# Mutating a nanobody against MsrB

The target is peptide methionine sulfoxide reductase MsrB.

Target sequence: MEKVVKSEAEWRAQLSPEEFSVLREAGTERPFTGEYVDTKTEGVYSCRACGAELFRSDTKFESHCGWPSFFEPSESEAVRLIEDRSHGMVRTEVRCARCDSHLGHVFHGEGYATPTDDRYCINSISLRLEPKV

Starting nanobody, numbered sequentially rather than by an antibody scheme: QLQLVESGGGLVQAGGSLRLSCTASGSAYLMGWFRQGPGKEREFVASILVSRGRTYYADSVKGRFTISRDNAKNTLYLQMNSLKSEDTAVYYCAAFEGLGGFLDYRHWGKGTRVTVSS

Folding the sequences together gives this model.
């Protein structure tokens, strides 16, 4: 996979301030406000910053947590997982493996009846839905 | 009103094999098997993503159990090999019926009992 590397200035020119805050500064959108929280459209969710395929709609599930939730990325190599000890807790940050943009966090073992029992809790603004025709 | 009917359970000695079947009355996006052992919570066993044929297994059964689907018969199978006493449980067929590619509503069968004797 060929990486996408850009300067901060190049990213600021490409991304809106809200997009930059989440994708490059690891911000979190407010719960239940994102475009894709309740989306049922079939398709592929790509990285907003670089266009790499990240998630497929057939792994999207209802979590009631306020952010779009997936039980698995399109490929294991599509994302990079990083220990995050910020905010006084230990979480696993999810980043786009191609451009290193922040996507959200993954939570394990919460008791959802999906195949992996993983919840990739992803900011809607980090994603772009490409609908299946 | 997706209906799921399991069969194939029974008594088997440790090290033996069984094949479970689940016939579905309609289409689903994700189908799989869960089990509930004595005094335990219901736990995931295996599933298959219908659109892509991708399979998933719990670590406790990986390498011993195989999930498969016969599209013509609308039937889901679980081949269970090298059975252990810990595999004793009621096995439930489950399916997600959803809208588009979104997993929304899960249906359960009534279960089939598997008892592994030592």

All structures and changes in binding described here are computed predictions, not measurements.

1. Mutating G to Y at position 100, in the nanobody's third complementarity-determining region (CDR3), decreases predicted affinity. In the parent sequence, G100 only grazes target K40 and E42. The tyrosine variant cannot be placed on the target with confidence, so its contacts offer no explanation. The loop may need the small size or backbone freedom of glycine, and G100 stays.

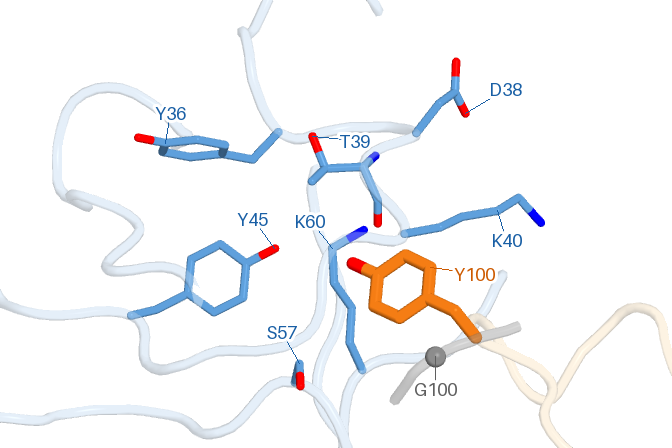
G to Y at position 100 is overlaid on the parent's pose, with the old residue in gray, the new one in orange and target residues, including T39, K40, S57 and K60, in blue. Throughout, dashed lines are the polar contacts of just the one model drawn; some don't hold up in repeat predictions, and the text doesn't count them.

2. The mutation S to M at position 47, at the edge of CDR2, is strongly favored by the calculation. The short, polar serine hardly reaches target P115, whereas methionine rests against it. A proline ring offers a nonpolar surface, and covering it with a longer, hydrophobic side chain probably accounts for the gain, even though binder Y56 loses its contact with target T116. This variant becomes the parent sequence.

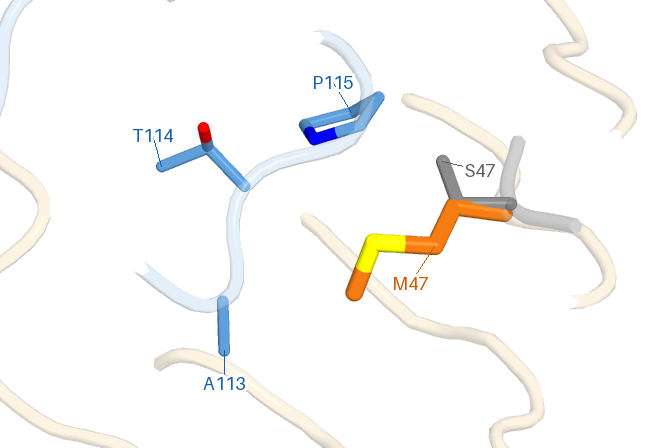
S to M at position 47 is shown with target A113, T114 and P115.

3. With F to D at position 96, at the start of CDR3, predicted affinity decreases sharply. The phenylalanine ring lies against target A113, and no reliable pose emerges for the aspartate variant. The methyl group of alanine suits a hydrophobic partner and cannot compensate a carboxylate for lost water, which is a likely reason for the result. The parent sequence keeps F96.

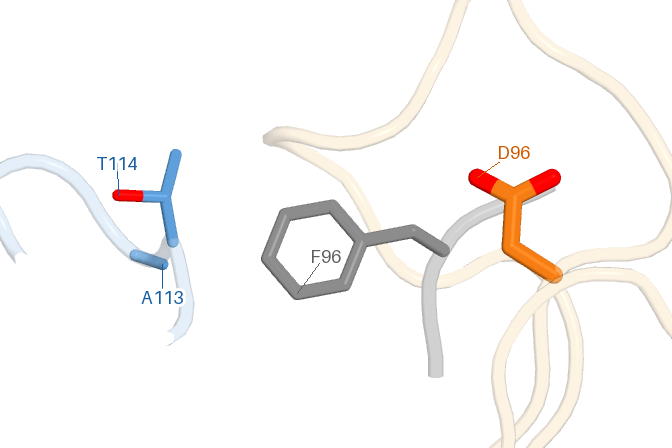
F to D at position 96 is shown with target A113 and T114.

4. Changing G to D at position 100 is strongly disfavored by the calculation. In the current parent's model, G100 forms a hydrogen bond with target E42, backbone to backbone. Aspartate loses this bond and only brushes target K40, without forming a salt bridge. The added side chain may keep the loop from approaching closely, a cost that a nearby opposite charge does not repay. Glycine is retained.

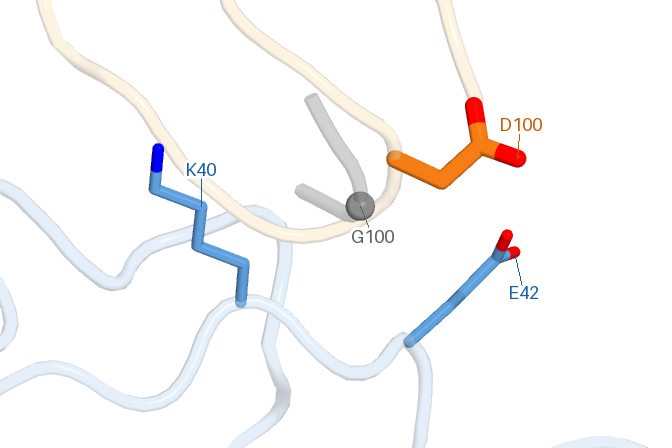
G to D at position 100 appears beside target K40 and E42.

5. The variant with L to V at position 103, in CDR3, has decreased predicted affinity. Leucine nestles against target K60, F61 and F71, while its backbone forms hydrogen bonds with those of target K60 and E62. Valine holds no stable contact, and neighboring binder F102 loses touch with target K40. Shorter and branched nearer the backbone, valine probably cannot reach the aromatic rings while keeping the backbones paired. L103 remains.

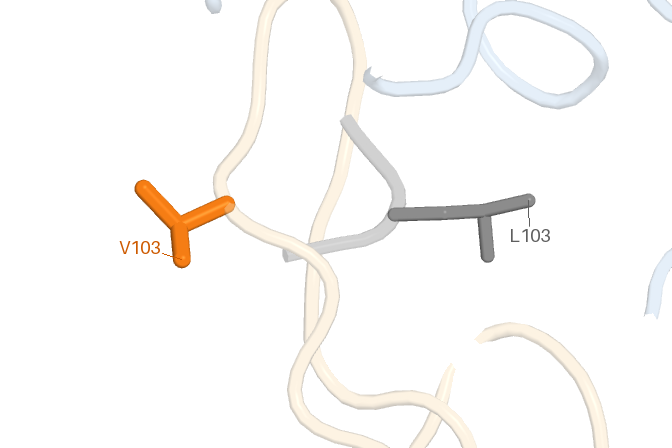
L to V at position 103 is shown with the parent overlaid on the variant's pose and no target residue near enough to draw.

6. Mutating R to K at position 52, in CDR2, greatly decreases predicted affinity. Arginine forms a salt bridge with target D58 and lies against target R56 despite their like charges. Lysine preserves the positive charge, yet the calculation finds no dependable pose for it. This suggests that the site needs the flat guanidinium group of arginine, which can both stack and donate hydrogen bonds. The mutation is discarded.

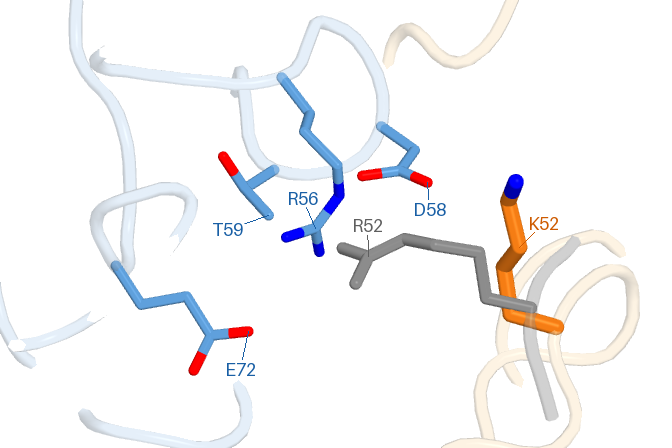
R to K at position 52 is shown among target R56, D58, T59 and E72.

7. The mutation L to N at position 30, in CDR1, is heavily disfavored by the calculation. Leucine contacts the nonpolar rings of target F71 and P115, while the placement of the asparagine variant is uncertain. Asparagine is of broadly similar size, so the likely problem is its polar amide, for which these rings are poor partners. L30 is kept.

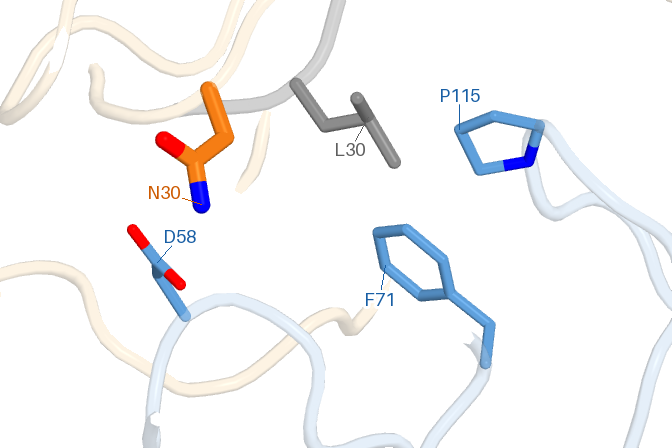
L to N at position 30 is shown with target D58, F71 and P115.

8. With Y to L at position 29, also in CDR1, predicted affinity increases greatly. Tyrosine makes only glancing contact with target D58 and K60, whereas leucine sits against D58. Contacts also appear elsewhere: binder M47 and F96 now meet target T114, and binder W108 meets target A113. Leucine cannot pair with the charge of aspartate, so the benefit plausibly comes from shape, with the smaller side chain letting the nanobody settle closer. This variant, carrying L29 and M47, becomes the parent sequence.

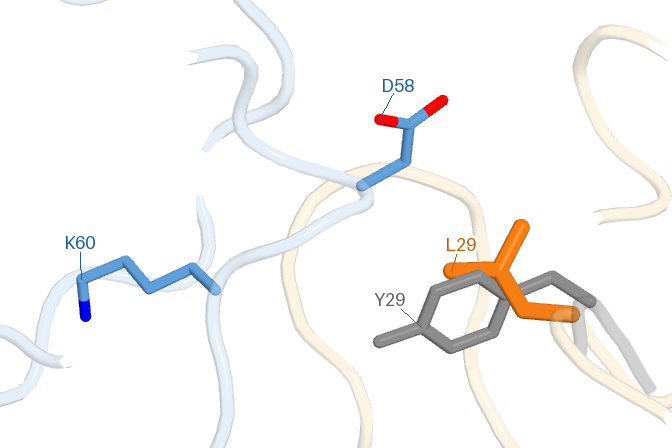
Y to L at position 29 appears beside target D58 and K60.

9. Changing L to M at position 30 brings a large decrease in predicted affinity. Leucine touches target P115 in this parent, and methionine reaches both P115 and F71. However, binder M47 loses target T114, and binder F96 loses target A113 and T114. The local gain seems to come at the expense of the surrounding fit, suggesting that this position needs the shape of leucine as well as its hydrophobicity. The parent sequence is unchanged.

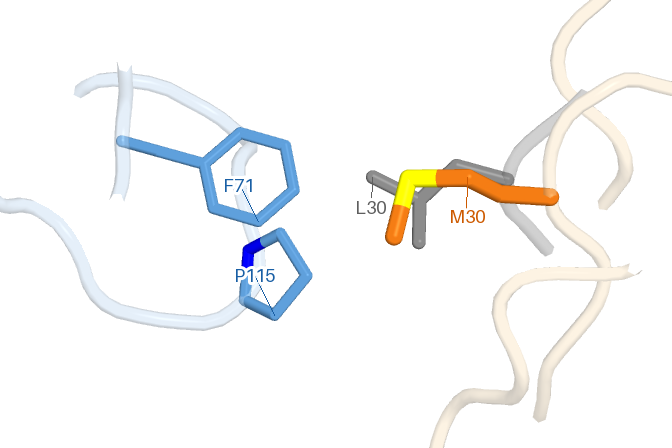
L to M at position 30 is shown with target F71 and P115.

10. The mutation L to N at position 30, now made alongside L29, is again strongly disfavored by the calculation. The parent's leucine rests on target P115, and the asparagine variant has no trustworthy pose. Changing the neighboring residue apparently does nothing to make this nonpolar site accept an amide, and L30 stays.

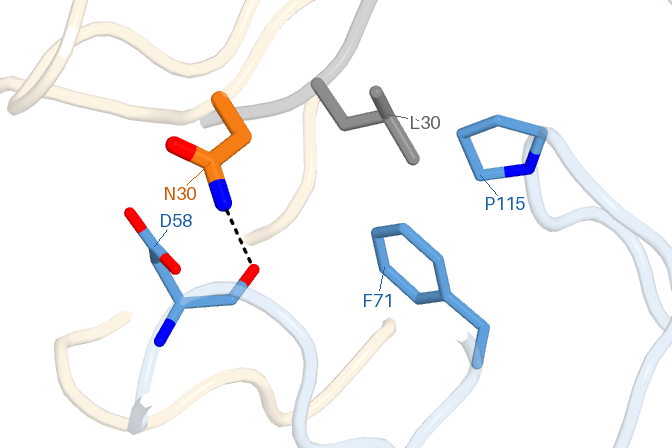
L to N at position 30 is drawn near target D58, F71 and P115.

11. For L to I at position 103, predicted affinity decreases steeply. Leucine now lies against target T59, K60, F61 and F71 and shares a backbone hydrogen bond with K60. Isoleucine merely skims target E62. Binder M47 also loses target T114, and the salt bridge between binder D104 and target K40 breaks. Because leucine and isoleucine are isomers, the result points to geometry: as in valine, a branch next to the backbone seems to fit poorly. Leucine is retained.

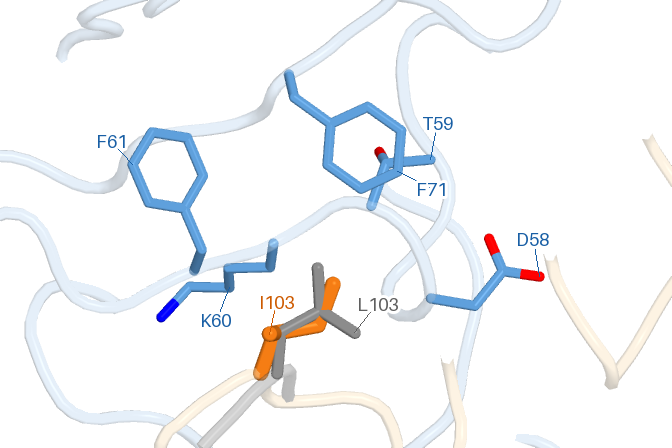
L to I at position 103 is shown with target D58, T59, K60, F61 and F71.

12. The reversion M to S at position 47 is strongly disfavored by the calculation. Methionine spans target T114 and P115, but serine makes only faint contact with P115, and binder L29 comes away from target D58. Methionine therefore still matters with L29 present, and the two residues may support the same seating of the nanobody. M47 stays in the parent sequence.

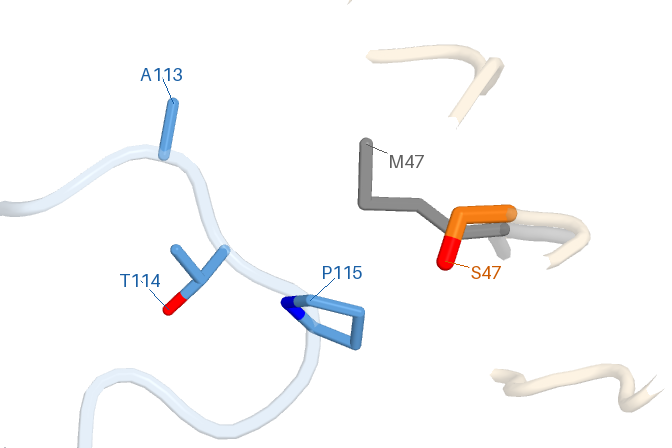
M to S at position 47 appears beside target A113, T114 and P115.

13. Mutating L to S at position 103 greatly decreases predicted affinity. Serine keeps neither the contacts of leucine with target T59, K60, F61 and F71 nor its backbone bond to K60, and the nanobody shifts. Binder L99 moves against target F61 and F71, and binder R54 against target E72, but binder F34 loses target A113, and binder M47 and F96 lose target T114. A small polar residue probably cannot anchor the loop on the aromatic patch, and the variant is set aside.

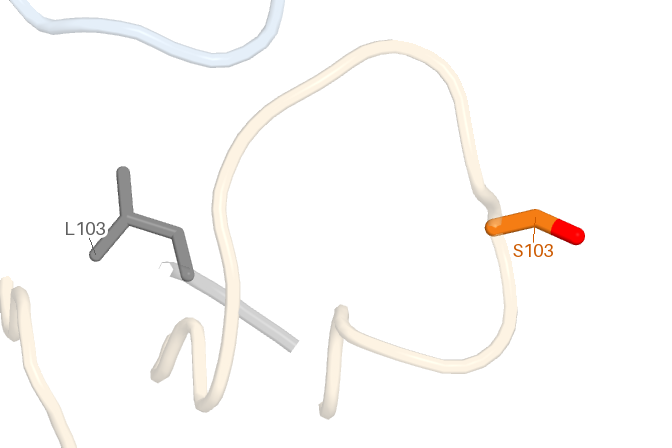
L to S at position 103 is shown with the parent overlaid on the variant's pose and no target residue within drawing distance.

14. The variant with M to L at position 47 is heavily disfavored by the calculation. Leucine keeps the contact with target P115 but not T114, and the pose changes. Binder R52 gains packing against target D58, binder L103 reaches target T114, and binder G101 forms a backbone hydrogen bond with target E62. Meanwhile, binder L29, F34 and F44 lose target D58, A113 and P115, respectively. Hydrophobicity alone appears insufficient, and the long, unbranched methionine, which probably fits where leucine cannot, is kept.

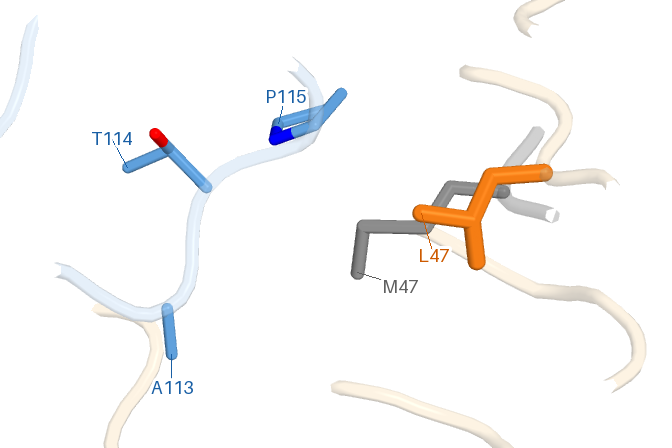
M to L at position 47 is shown with target A113, T114 and P115.

15. With G to H at position 100, predicted affinity decreases sharply. In this parent, the glycine backbone forms hydrogen bonds with target S57 and the backbone of target D58. Histidine loses them and only grazes target K40 and E42. Since tyrosine, aspartate and histidine are all disfavored despite their different chemistry, the likely difficulty is having a side chain here at all. G100 remains.

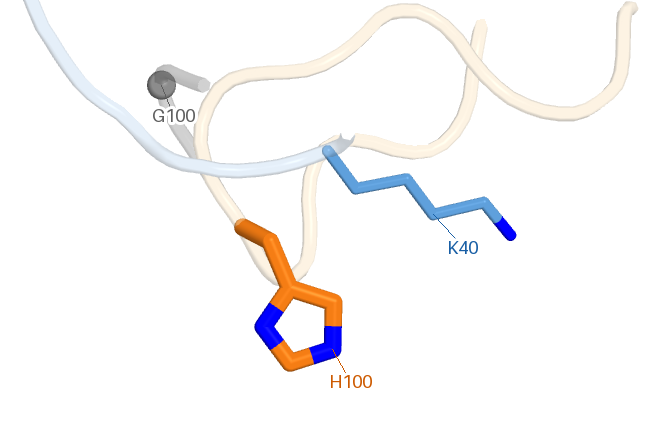
G to H at position 100 is shown near target K40, with the parent overlaid on the variant's pose.

16. Changing R to Y at position 52 is strongly disfavored by the calculation. Tyrosine lies against target R56 and D58 but cannot reproduce the salt bridge to D58. Binder L29 also loses that aspartate, although binder G101 gains a backbone hydrogen bond with target K40. Lysine offers charge without a flat face, and tyrosine a flat face without charge, so the site seems to need both. R52 is retained.

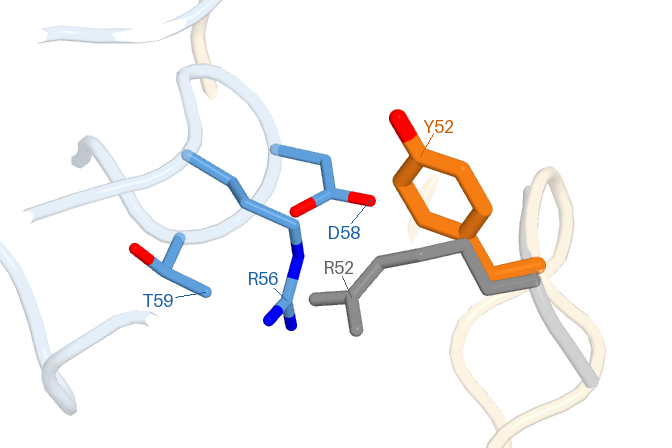
R to Y at position 52 appears with target R56, D58 and T59.

17. The mutation G to Y at position 101, in CDR3, causes a large decrease in predicted affinity. Glycine lightly touches target T39 through E42, S57 and K60. With tyrosine the nanobody is repositioned, and the new residue only brushes target E62 and H64. Binder R54 and Y56 gain packing against target E72 and T116, respectively, but binder M47 and F96 lose target T114, and binder F102 loses target K40. The original site probably has no room for a ring, and G101 stays.

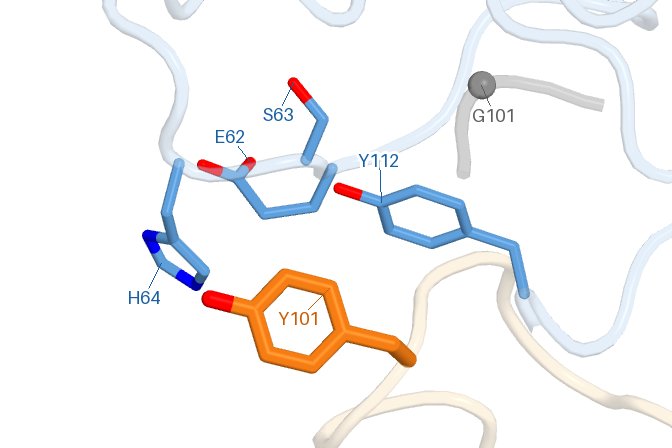
G to Y at position 101 is shown with target E62, S63, H64 and Y112, with the parent overlaid on the variant's pose.

The best design overall carries S to M at position 47 and Y to L at position 29. Its predicted affinity is far higher than that of the starting nanobody, and its interface is modelled with confidence.

Final sequence: QLQLVESGGGLVQAGGSLRLSCTASGSALLMGWFRQGPGKEREFVAMILVSRGRTYYADSVKGRFTISRDNAKNTLYLQMNSLKSEDTAVYYCAAFEGLGGFLDYRHWGKGTRVTVSS

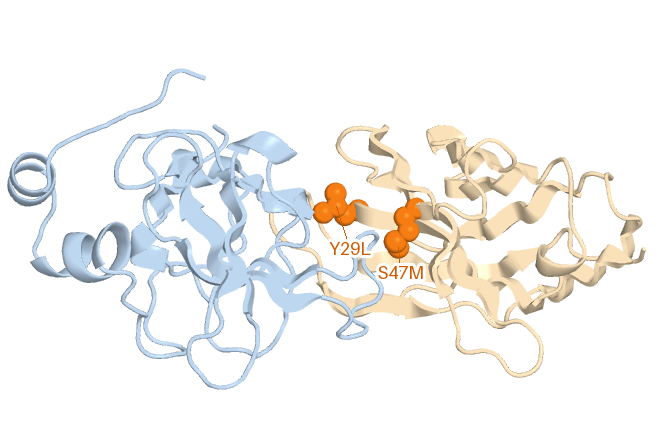
The whole final complex shows MsrB in pale blue and the nanobody in pale orange, with binder L29 and M47 as orange spheres.

Against this surface of MsrB, the predictions favor a close hydrophobic cover over the target loop formed by A113, T114 and P115. The binder supplies it with a long, unbranched methionine at 47, leucine at 30 and phenylalanine at 96, supported by F34, F44, R106 and W108. On the patch formed by target F61 and F71, they favor leucine at binder position 103, with its backbone bonded to target K60. Around target D58, they favor arginine at binder position 52 for the salt bridge, leucine rather than tyrosine at 29, and glycine at 100 and 101 where CDR3 approaches closely. Salt bridges from binder R54 to target E72 and from binder D104 to target K40 also appear in the model, although neither position is mutated here.

The calculation disfavors polar residues at binder positions 30, 47, 96 and 103, added side chains at 100 and 101, and branching next to the backbone at 103. Even conservative exchanges, such as L to M at 30, M to L at 47 and R to K at 52, greatly decrease predicted affinity, suggesting that this target selects for side-chain shape as well as charge and hydrophobicity.